The binder covered a patch on a nuclease from Rhodospirillaceae where exposed β-strands ran beside a helix and its adjoining loops. The patch mixed small and nonpolar residues with charged side chains and accessible backbone. The binder was a helical miniprotein of 68 residues. All structures and binding outcomes described here were computational predictions, and none came from an experiment.

Target sequence: MGQFISIFAVLILLTNSAQAAELTGTVTHVRDGDTIEVEGIAVRLQGVSAPEKGRPLYDEGKAFMVQLVAGRFVRCELNGERSHDRVIGVCFLDHLDIGGEVIKAGLALDCPRFSGGRYTNLETPAAHKAIKLPPYCIPRN

Starting binder sequence: NEEEIQKLIFEIAVAFNELVDEPTPENEKEFLRLLEKGLEVAIEAGSKELLRVVLAHGKYYEEKFVLQ

Co-folded model of the target and the binder:
């Protein structure tokens, strides 16, 4: 009885040891510059802050993402969190981080609290002028 | 004719994106036209990629607009 408990505990620890959940498939809808649907599952791009609807660059960011990924096959590494109907992750077109691409295009900002600064080096001065970073993106001390 | 396949993939995806965002009869008709053309081309060209796109969009079209 104790050996079976120990075996299960070891297996659980091994399965918890850093395997990110993966979602792959066809991009079936682009909601905006930081949210896409992969096989009908909404993915919020981790650490990417695109403008909200009605704000400067919202339409441009959405159009950029449509051009980049609509109908394409992507691979998303999910972090295990959910937000409403969305899972959260980093998505790749081949080896290209699409969150990095929308930021490099000047159409979104890095959200350091959730990215750990992953995209800071890709930001543009124009995006900083045009896009207001939400307060929740600022790391807490 | 790889270029034509990639263009059709993009057209189907854009048309569906527009239909989801603005579900008008005109957008639905255009999407369905492209989906049918995509199926024909996928079969003729033996394109597994285009066929996957057609089937994925057909599935989600049925879920969002038919099976409600």
């Amino acid at each position: 009885m104790g050996q079976f408990i120990s075996i299960f505990a070891v297996l659980i620890l091994l399965t918890n040891s850093a395997q990110a959940a993966e979602l792959t498939g066809t991009v079936t809808h682009v909601r905006d510059g930081d949210t896409i649907e992969v096989e009908g599952i909404a993915v919020r791009l981790q650490g990417v802050s695109a403008p909200e609807k009605g704000r400067p660059l919202y339409d441009e960011g959405k159009a950029f993402m449509v051009q980049l990924v609509a109908g394409r096959f992507v691979r998303c590494e999910l972090n295990g969190e959910r937000s409403h109907d969305r899972v959260i992750g980093v998505c790749f077109l081949d080896h290209l981080d699409i969150g990095g691409e929308v930021i490099k295009a000047g159409l979104a900002l890095d959200c350091p609290r959730f990215s750990g600064g992953r995209y800071t080096n890709l930001e543009t001065p124009a995006a900083h002028k045009a896009i207001k970073l939400p307060p929740y993106c600022i790391p807490r001390n | 004719n790889e270029e034509e396949i990639q263009k059709l993939i993009f057209e189907i995806a854009v048309a569906f994106n527009e239909l989801v965002d603005e579900p008008t009869p005109e957008n639905e008709k255009e999407f369905l036209r492209l989906l049918e053309k995509g199926l024909e081309v996928a079969i003729e060209a033996g394109s597994k990629e285009l066929l996957r796109v057609v089937l994925a969009h057909g599935k989600y079209y049925e879920e969002k607009f038919v099976l409600q």

The binder met the target through its first and third helices. Along the first, Ile9, Phe10 and Ala13 rested against the target's Gly71, Gln67 and Ala70, respectively, while Asn17, Val20 and Asp21 lay near its His29 and Val30. The third helix placed Arg52, Ala56 and Tyr60 over the strands and a neighbouring loop. Every swap below was made in the binder, and each design was compared with the reference, meaning the best design up to that point, initially the starting sequence.

The first design carried D21Y. Asp21 had formed a hydrogen bond with the target's His29 and a salt bridge with its Lys62. The swap was predicted to weaken binding greatly. The variant could not be placed on the target with confidence, so its contacts were unknown. Tyrosine is bulky and uncharged, and the loss of a compact carboxylate suited to both partners was a likely cause.

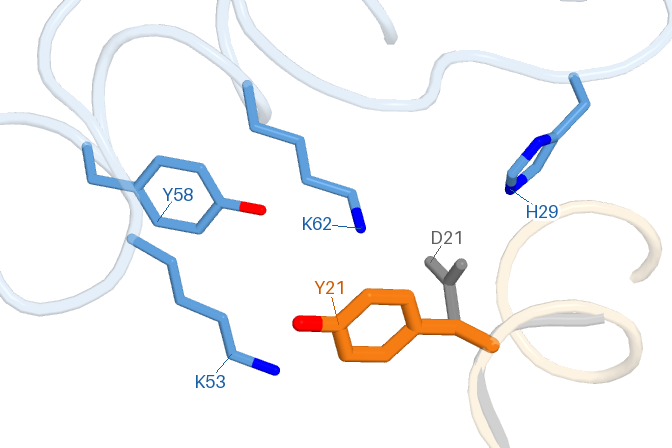
D21Y laid onto the earlier design's pose near the target's His29 and Lys62, with the old side chain in gray, the new one in orange and target residues in blue. Throughout, dashed lines are the polar contacts of just the one model drawn; the text goes by what most predictions agree on, which may be fewer bonds.

N17S altered the residue one helical turn away, where the asparagine had been hydrogen-bonded to the backbone of the target's Val30. Predicted binding weakened sharply. Serine only grazed Thr28, His29 and Val30, and a new contact between the binder's His57 and the target's Thr28 did not make up the loss. The shorter side chain probably could not reach the backbone.

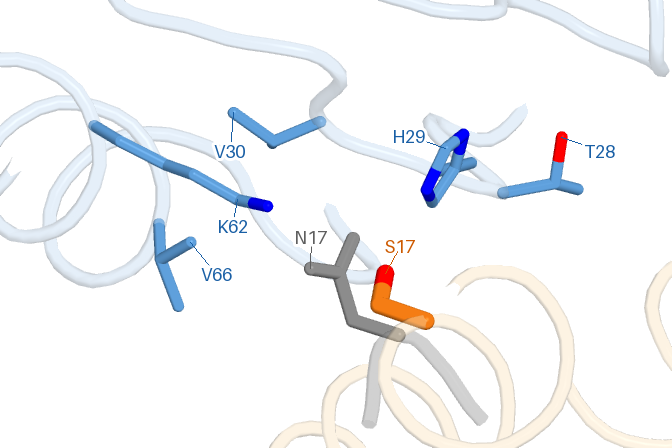
N17S beside the target's Thr28, His29 and Val30.

In F16H+V20I, the phenylalanine being replaced had only brushed the target's Thr28, whereas the valine had leaned against His29. Together the swaps were predicted to weaken binding. Both new residues kept the contacts of the old ones. Elsewhere, the binder's His57 met Thr28, and its Tyr60 left the target's Glu39 to hydrogen-bond with Glu37. These shifts did not explain the decline, and neither swap could be blamed individually.

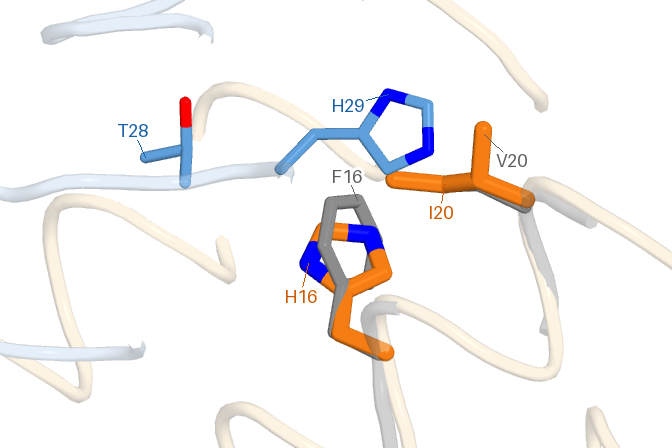
F16H+V20I with the target's Thr28 and His29.

R52A removed a long, charged side chain from the third helix, where it had lain against the target's Phe73. Binding was predicted to stay about the same, and the reference was kept. Alanine made only a glancing contact with Thr26, which suggested that the contact with Phe73 contributed little.

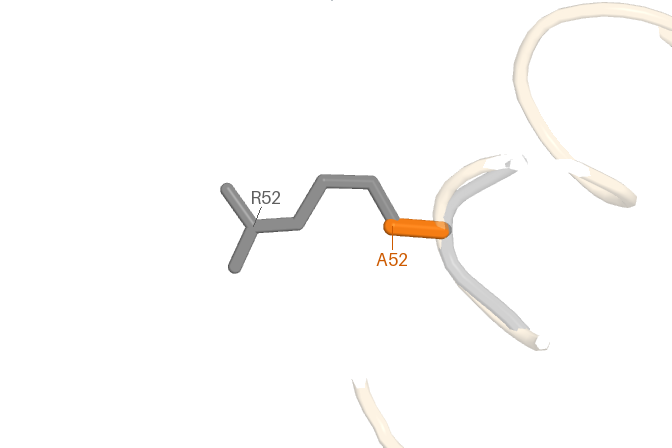
R52A with the old binder laid onto the new pose and no target residue near enough to be drawn.

The next design, F16T, changed only the phenylalanine that skimmed the target's Thr28. It was predicted to strengthen binding and became the reference. Threonine itself scarcely reached Thr28, but the binder's His57 settled against that residue, and Tyr60 exchanged its contacts with Glu39 for packing and a hydrogen bond with Glu37. Removing the ring may have let the helices sit more comfortably. However, the same rearrangement had accompanied F16H+V20I, so it could not alone account for the gain.

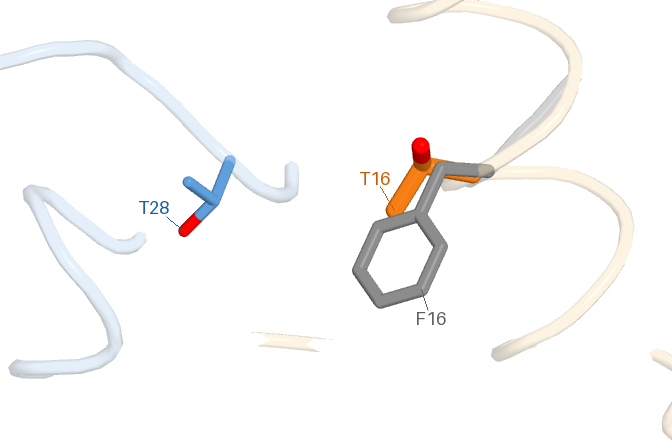
F16T next to the target's Thr28.

N17Q+E36A was built on this threonine-bearing reference. Asn17 had touched the target's His29 and Val30 and bonded to the Val30 backbone, while Glu36, in the binder's second helix, had no lasting contact with the target. The pair strengthened predicted binding, and both swaps were carried forward. Glutamine preserved the backbone hydrogen bond and also reached the target's Val66, whereas Ala36 remained outside the interface. An amide with one more methylene plausibly added nonpolar contact without giving up the bond, although the two swaps were never tested separately.

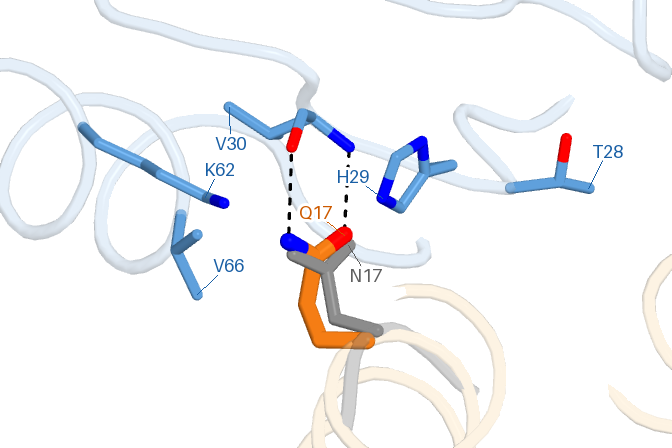
The N17Q swap of N17Q+E36A among the target's His29, Val30 and Val66.

V20N introduced a polar amide where valine had rested on the target's His29. A large weakening of binding was predicted. Asparagine still touched the histidine, but the neighbouring binder residue, Asp21, lost its hydrogen bond to it. Valine may have provided a nonpolar support that held the ring in position for the aspartate.

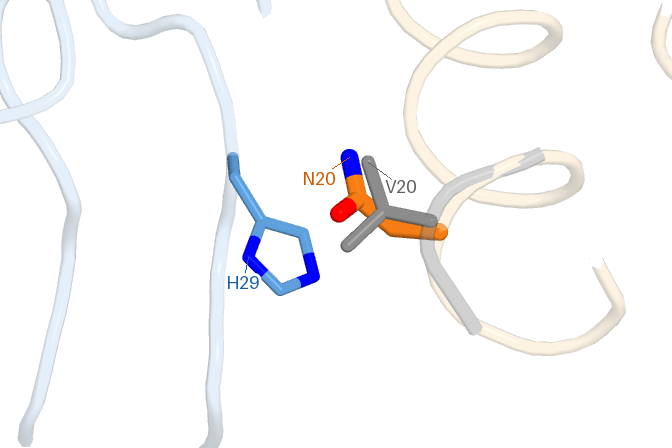
V20N against the target's His29.

With A13Q, a much longer side chain replaced the methyl group that had sat against the target's Ala70. This was predicted to weaken binding substantially. Glutamine kept that contact and bonded to the backbone of Gly71. The binder's Arg52 also bonded to that backbone, its Val53 met Gly71, and its Phe10 reached Ala70. The added contacts did not explain the outcome, but fitting a large polar group into a close-packed spot may have cost more than they returned.

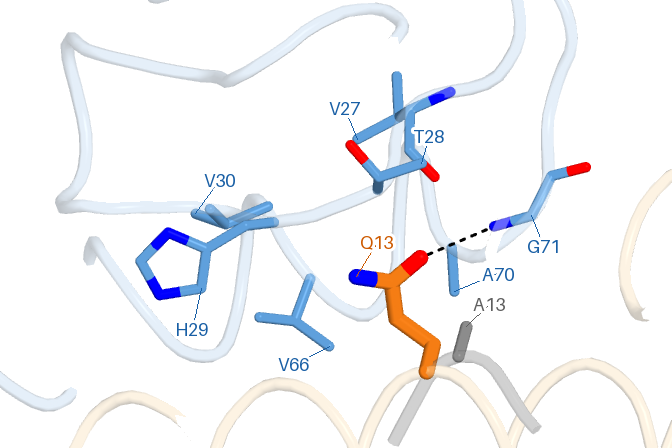
A13Q near the target's Val66, Ala70 and Gly71.

A56L enlarged an alanine in the third helix that had fitted against the target's Thr26. The resulting design was predicted to bind far more weakly. Leucine contacted Glu39 instead, the binder's His57 came away from Thr28, and a hydrogen bond that Arg52 made to Thr26 in the reference disappeared. The branched side chain probably propped the helix away from the strand.

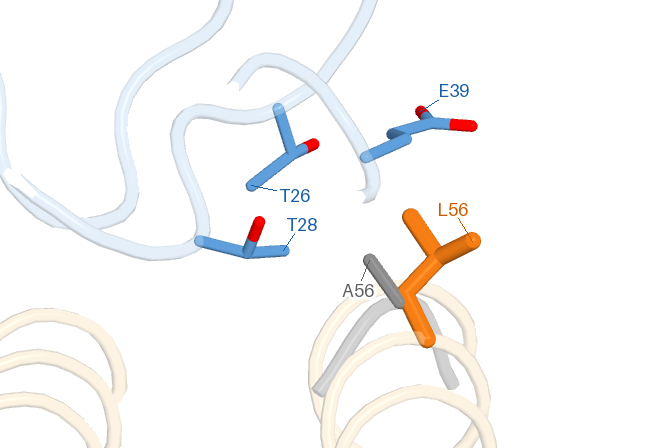
A56L with the target's Thr26, Thr28 and Glu39.

At the adjacent position, H57V replaced the histidine that lay on the target's Thr28. Predicted binding was essentially unchanged, and the swap was not retained. Valine made no persistent contact with the target, implying that the histidine's contact had been worth little.

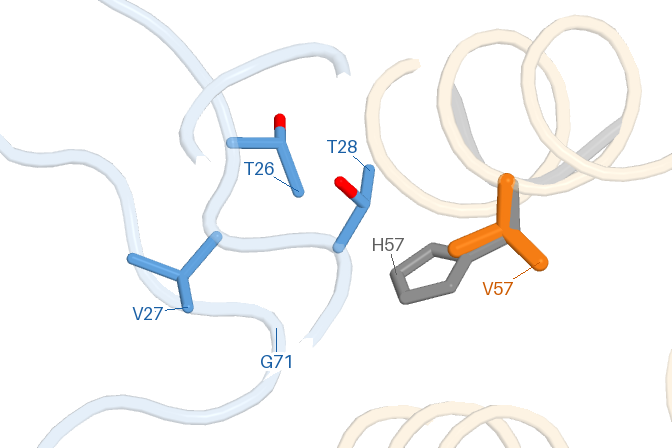
H57V facing the target's Thr26, Thr28 and Gly71.

Q17K+A56K placed a lysine in each of the contacting helices. Gln17 had bonded to the backbone of the target's Val30 and touched Val30 and Val66, and Ala56 had met Thr26. The combination was predicted to weaken binding severely, and no reliable bound arrangement emerged. Lys17 would have lacked the amide and brought positive charge near the target's Lys62, while Lys56 would have crowded a site where leucine had already fared poorly. Either could have been responsible.

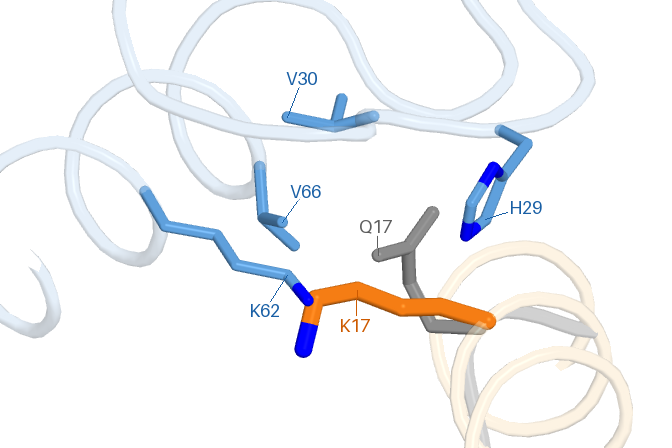
The Q17K swap of Q17K+A56K, laid onto the earlier design's pose near the target's Val30, Lys62 and Val66.

H57F exchanged the imidazole resting on the target's Thr28 for a phenyl ring. The prediction was for stronger binding, so this design became the reference. Phenylalanine spread across Thr26, Thr28 and Gly71. A broad nonpolar ring probably suited the shallow surface formed by threonine methyl groups and a glycine, covering ground that valine could not reach and histidine had only partly used.

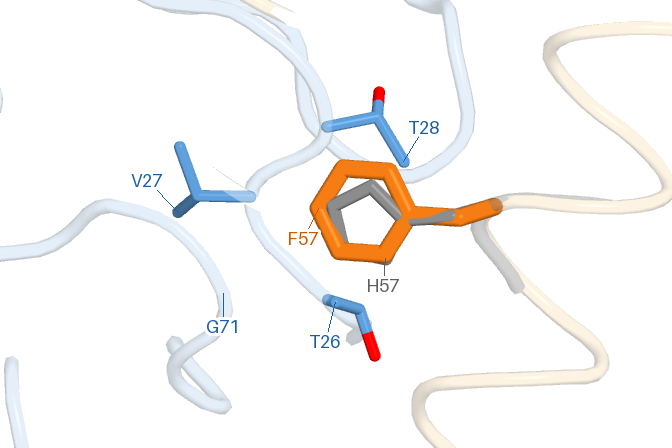
H57F over the target's Thr26, Thr28 and Gly71.

D21L+R52E changed two charged residues. Asp21 had engaged the target's His29 and Lys62, and Arg52 had hydrogen-bonded to Thr26 while lying against Phe73. Binding was predicted to be much weaker, and the variant's position on the target was too uncertain for contacts to be assigned. Leucine could supply neither of the aspartate's polar interactions, which echoed the result with tyrosine, but the simultaneous charge reversal at position 52 may also have contributed.

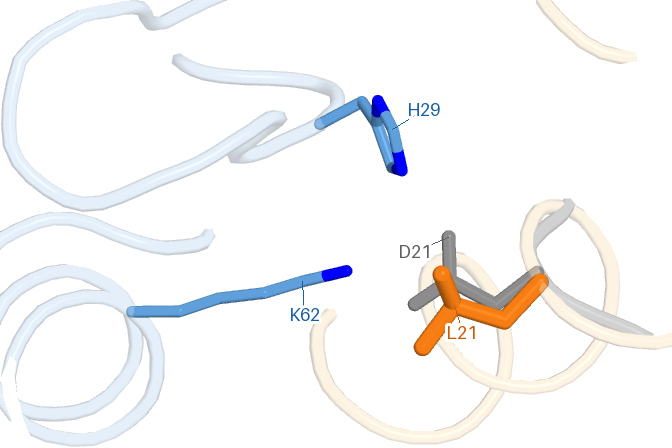
The D21L swap of D21L+R52E, laid onto the earlier design's pose beside the target's His29 and Lys62.

Y60S shortened a side chain that had covered the target's Thr28 and Gly40 and hydrogen-bonded to Glu37. The swap was predicted to weaken binding. Serine retained only the Thr28 contact, and the binder's Phe57 lost touch with Thr26. Although the binder's Lys64 formed a salt bridge with Glu37, this apparently could not replace the tyrosine's combination of a wide ring and a far-reaching hydroxyl.

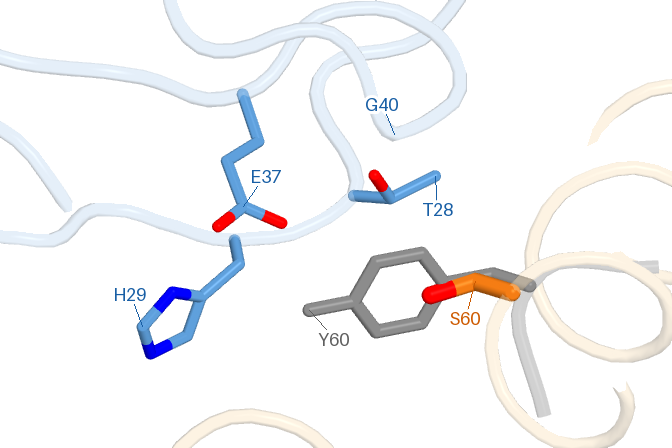
Y60S with the target's Thr28, Glu37 and Gly40.

R52E+V53Y altered neighbouring residues, the arginine that contacted the target's Thr26 and Phe73 and a valine that just reached Gly71. A steep loss of binding strength was predicted. Glutamate made no stable contact, while tyrosine lay against Thr26 and Gly71. The binder's Ala56 lost Thr26, and its Phe10 lost a contact with Val66. The new ring may have wedged the surfaces apart, but the glutamate's share could not be separated out.

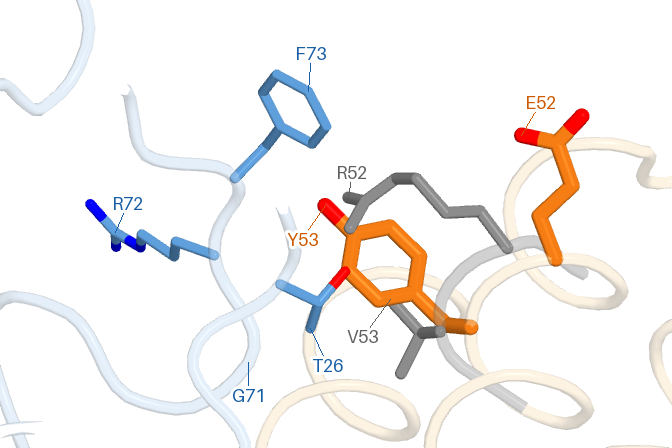
R52E+V53Y near the target's Thr26, Gly71 and Phe73.

R52W put a large aromatic group in place of the same arginine, with its hydrogen bond to the target's Thr26 and its contact with Phe73. Little change in binding was predicted, and the reference stood. Tryptophan found no steady partner on the target. As with alanine, the arginine's contacts appeared dispensable.

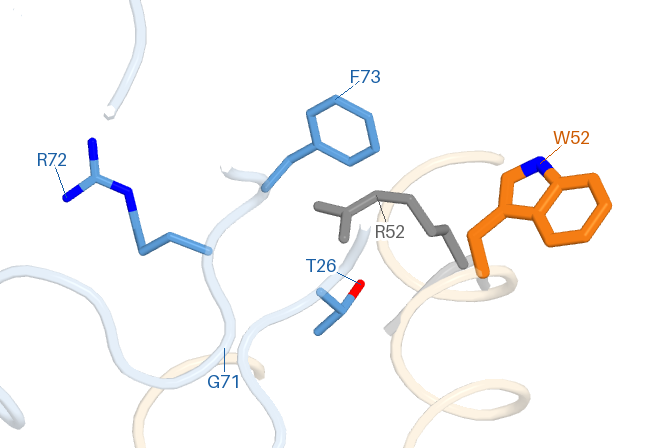
R52W in the vicinity of the target's Thr26 and Phe73.

The best design overall therefore carried F16T+N17Q+E36A+H57F. It was predicted to bind far more strongly than the starting sequence, and its interface was modelled with confidence.

Final binder sequence: NEEEIQKLIFEIAVATQELVDEPTPENEKEFLRLLAKGLEVAIEAGSKELLRVVLAFGKYYEEKFVLQ

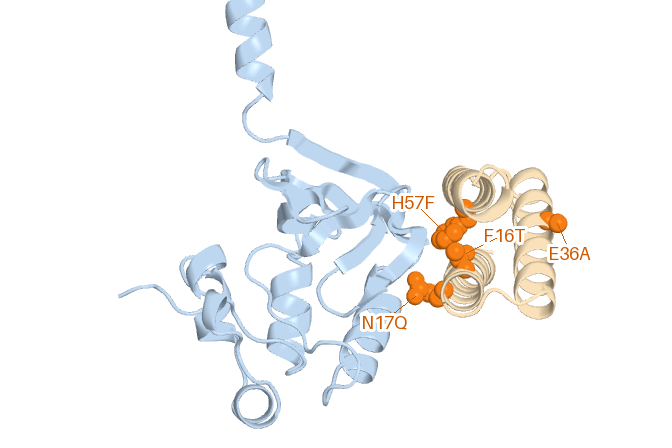
The final complex, with the target in pale blue, the binder in pale orange and the side chains that differ from the start as orange spheres.

Taken together, the predictions favored a binder whose first helix held the region around the target's His29. This called for an amide at binder position 17 long enough to bond to the Val30 backbone, a compact nonpolar valine at 20, and an aspartate at 21 to pair with His29 and Lys62. On the third helix they favored aromatic rings, with Phe57 covering the target's Thr26, Thr28 and Gly71, and Tyr60 reaching Gly40 and Glu37. Alanine was preferred at positions 13 and 56, where the surfaces came close, and threonine was preferred to phenylalanine at 16. Position 52 tolerated alanine or tryptophan, although glutamate there appeared only in poorly performing pairs. The changes to avoid were removing the charge at 21, shortening 17 or 60, making 20 polar, and adding bulk at the two close-fitting alanines, even when that bulk brought new contacts.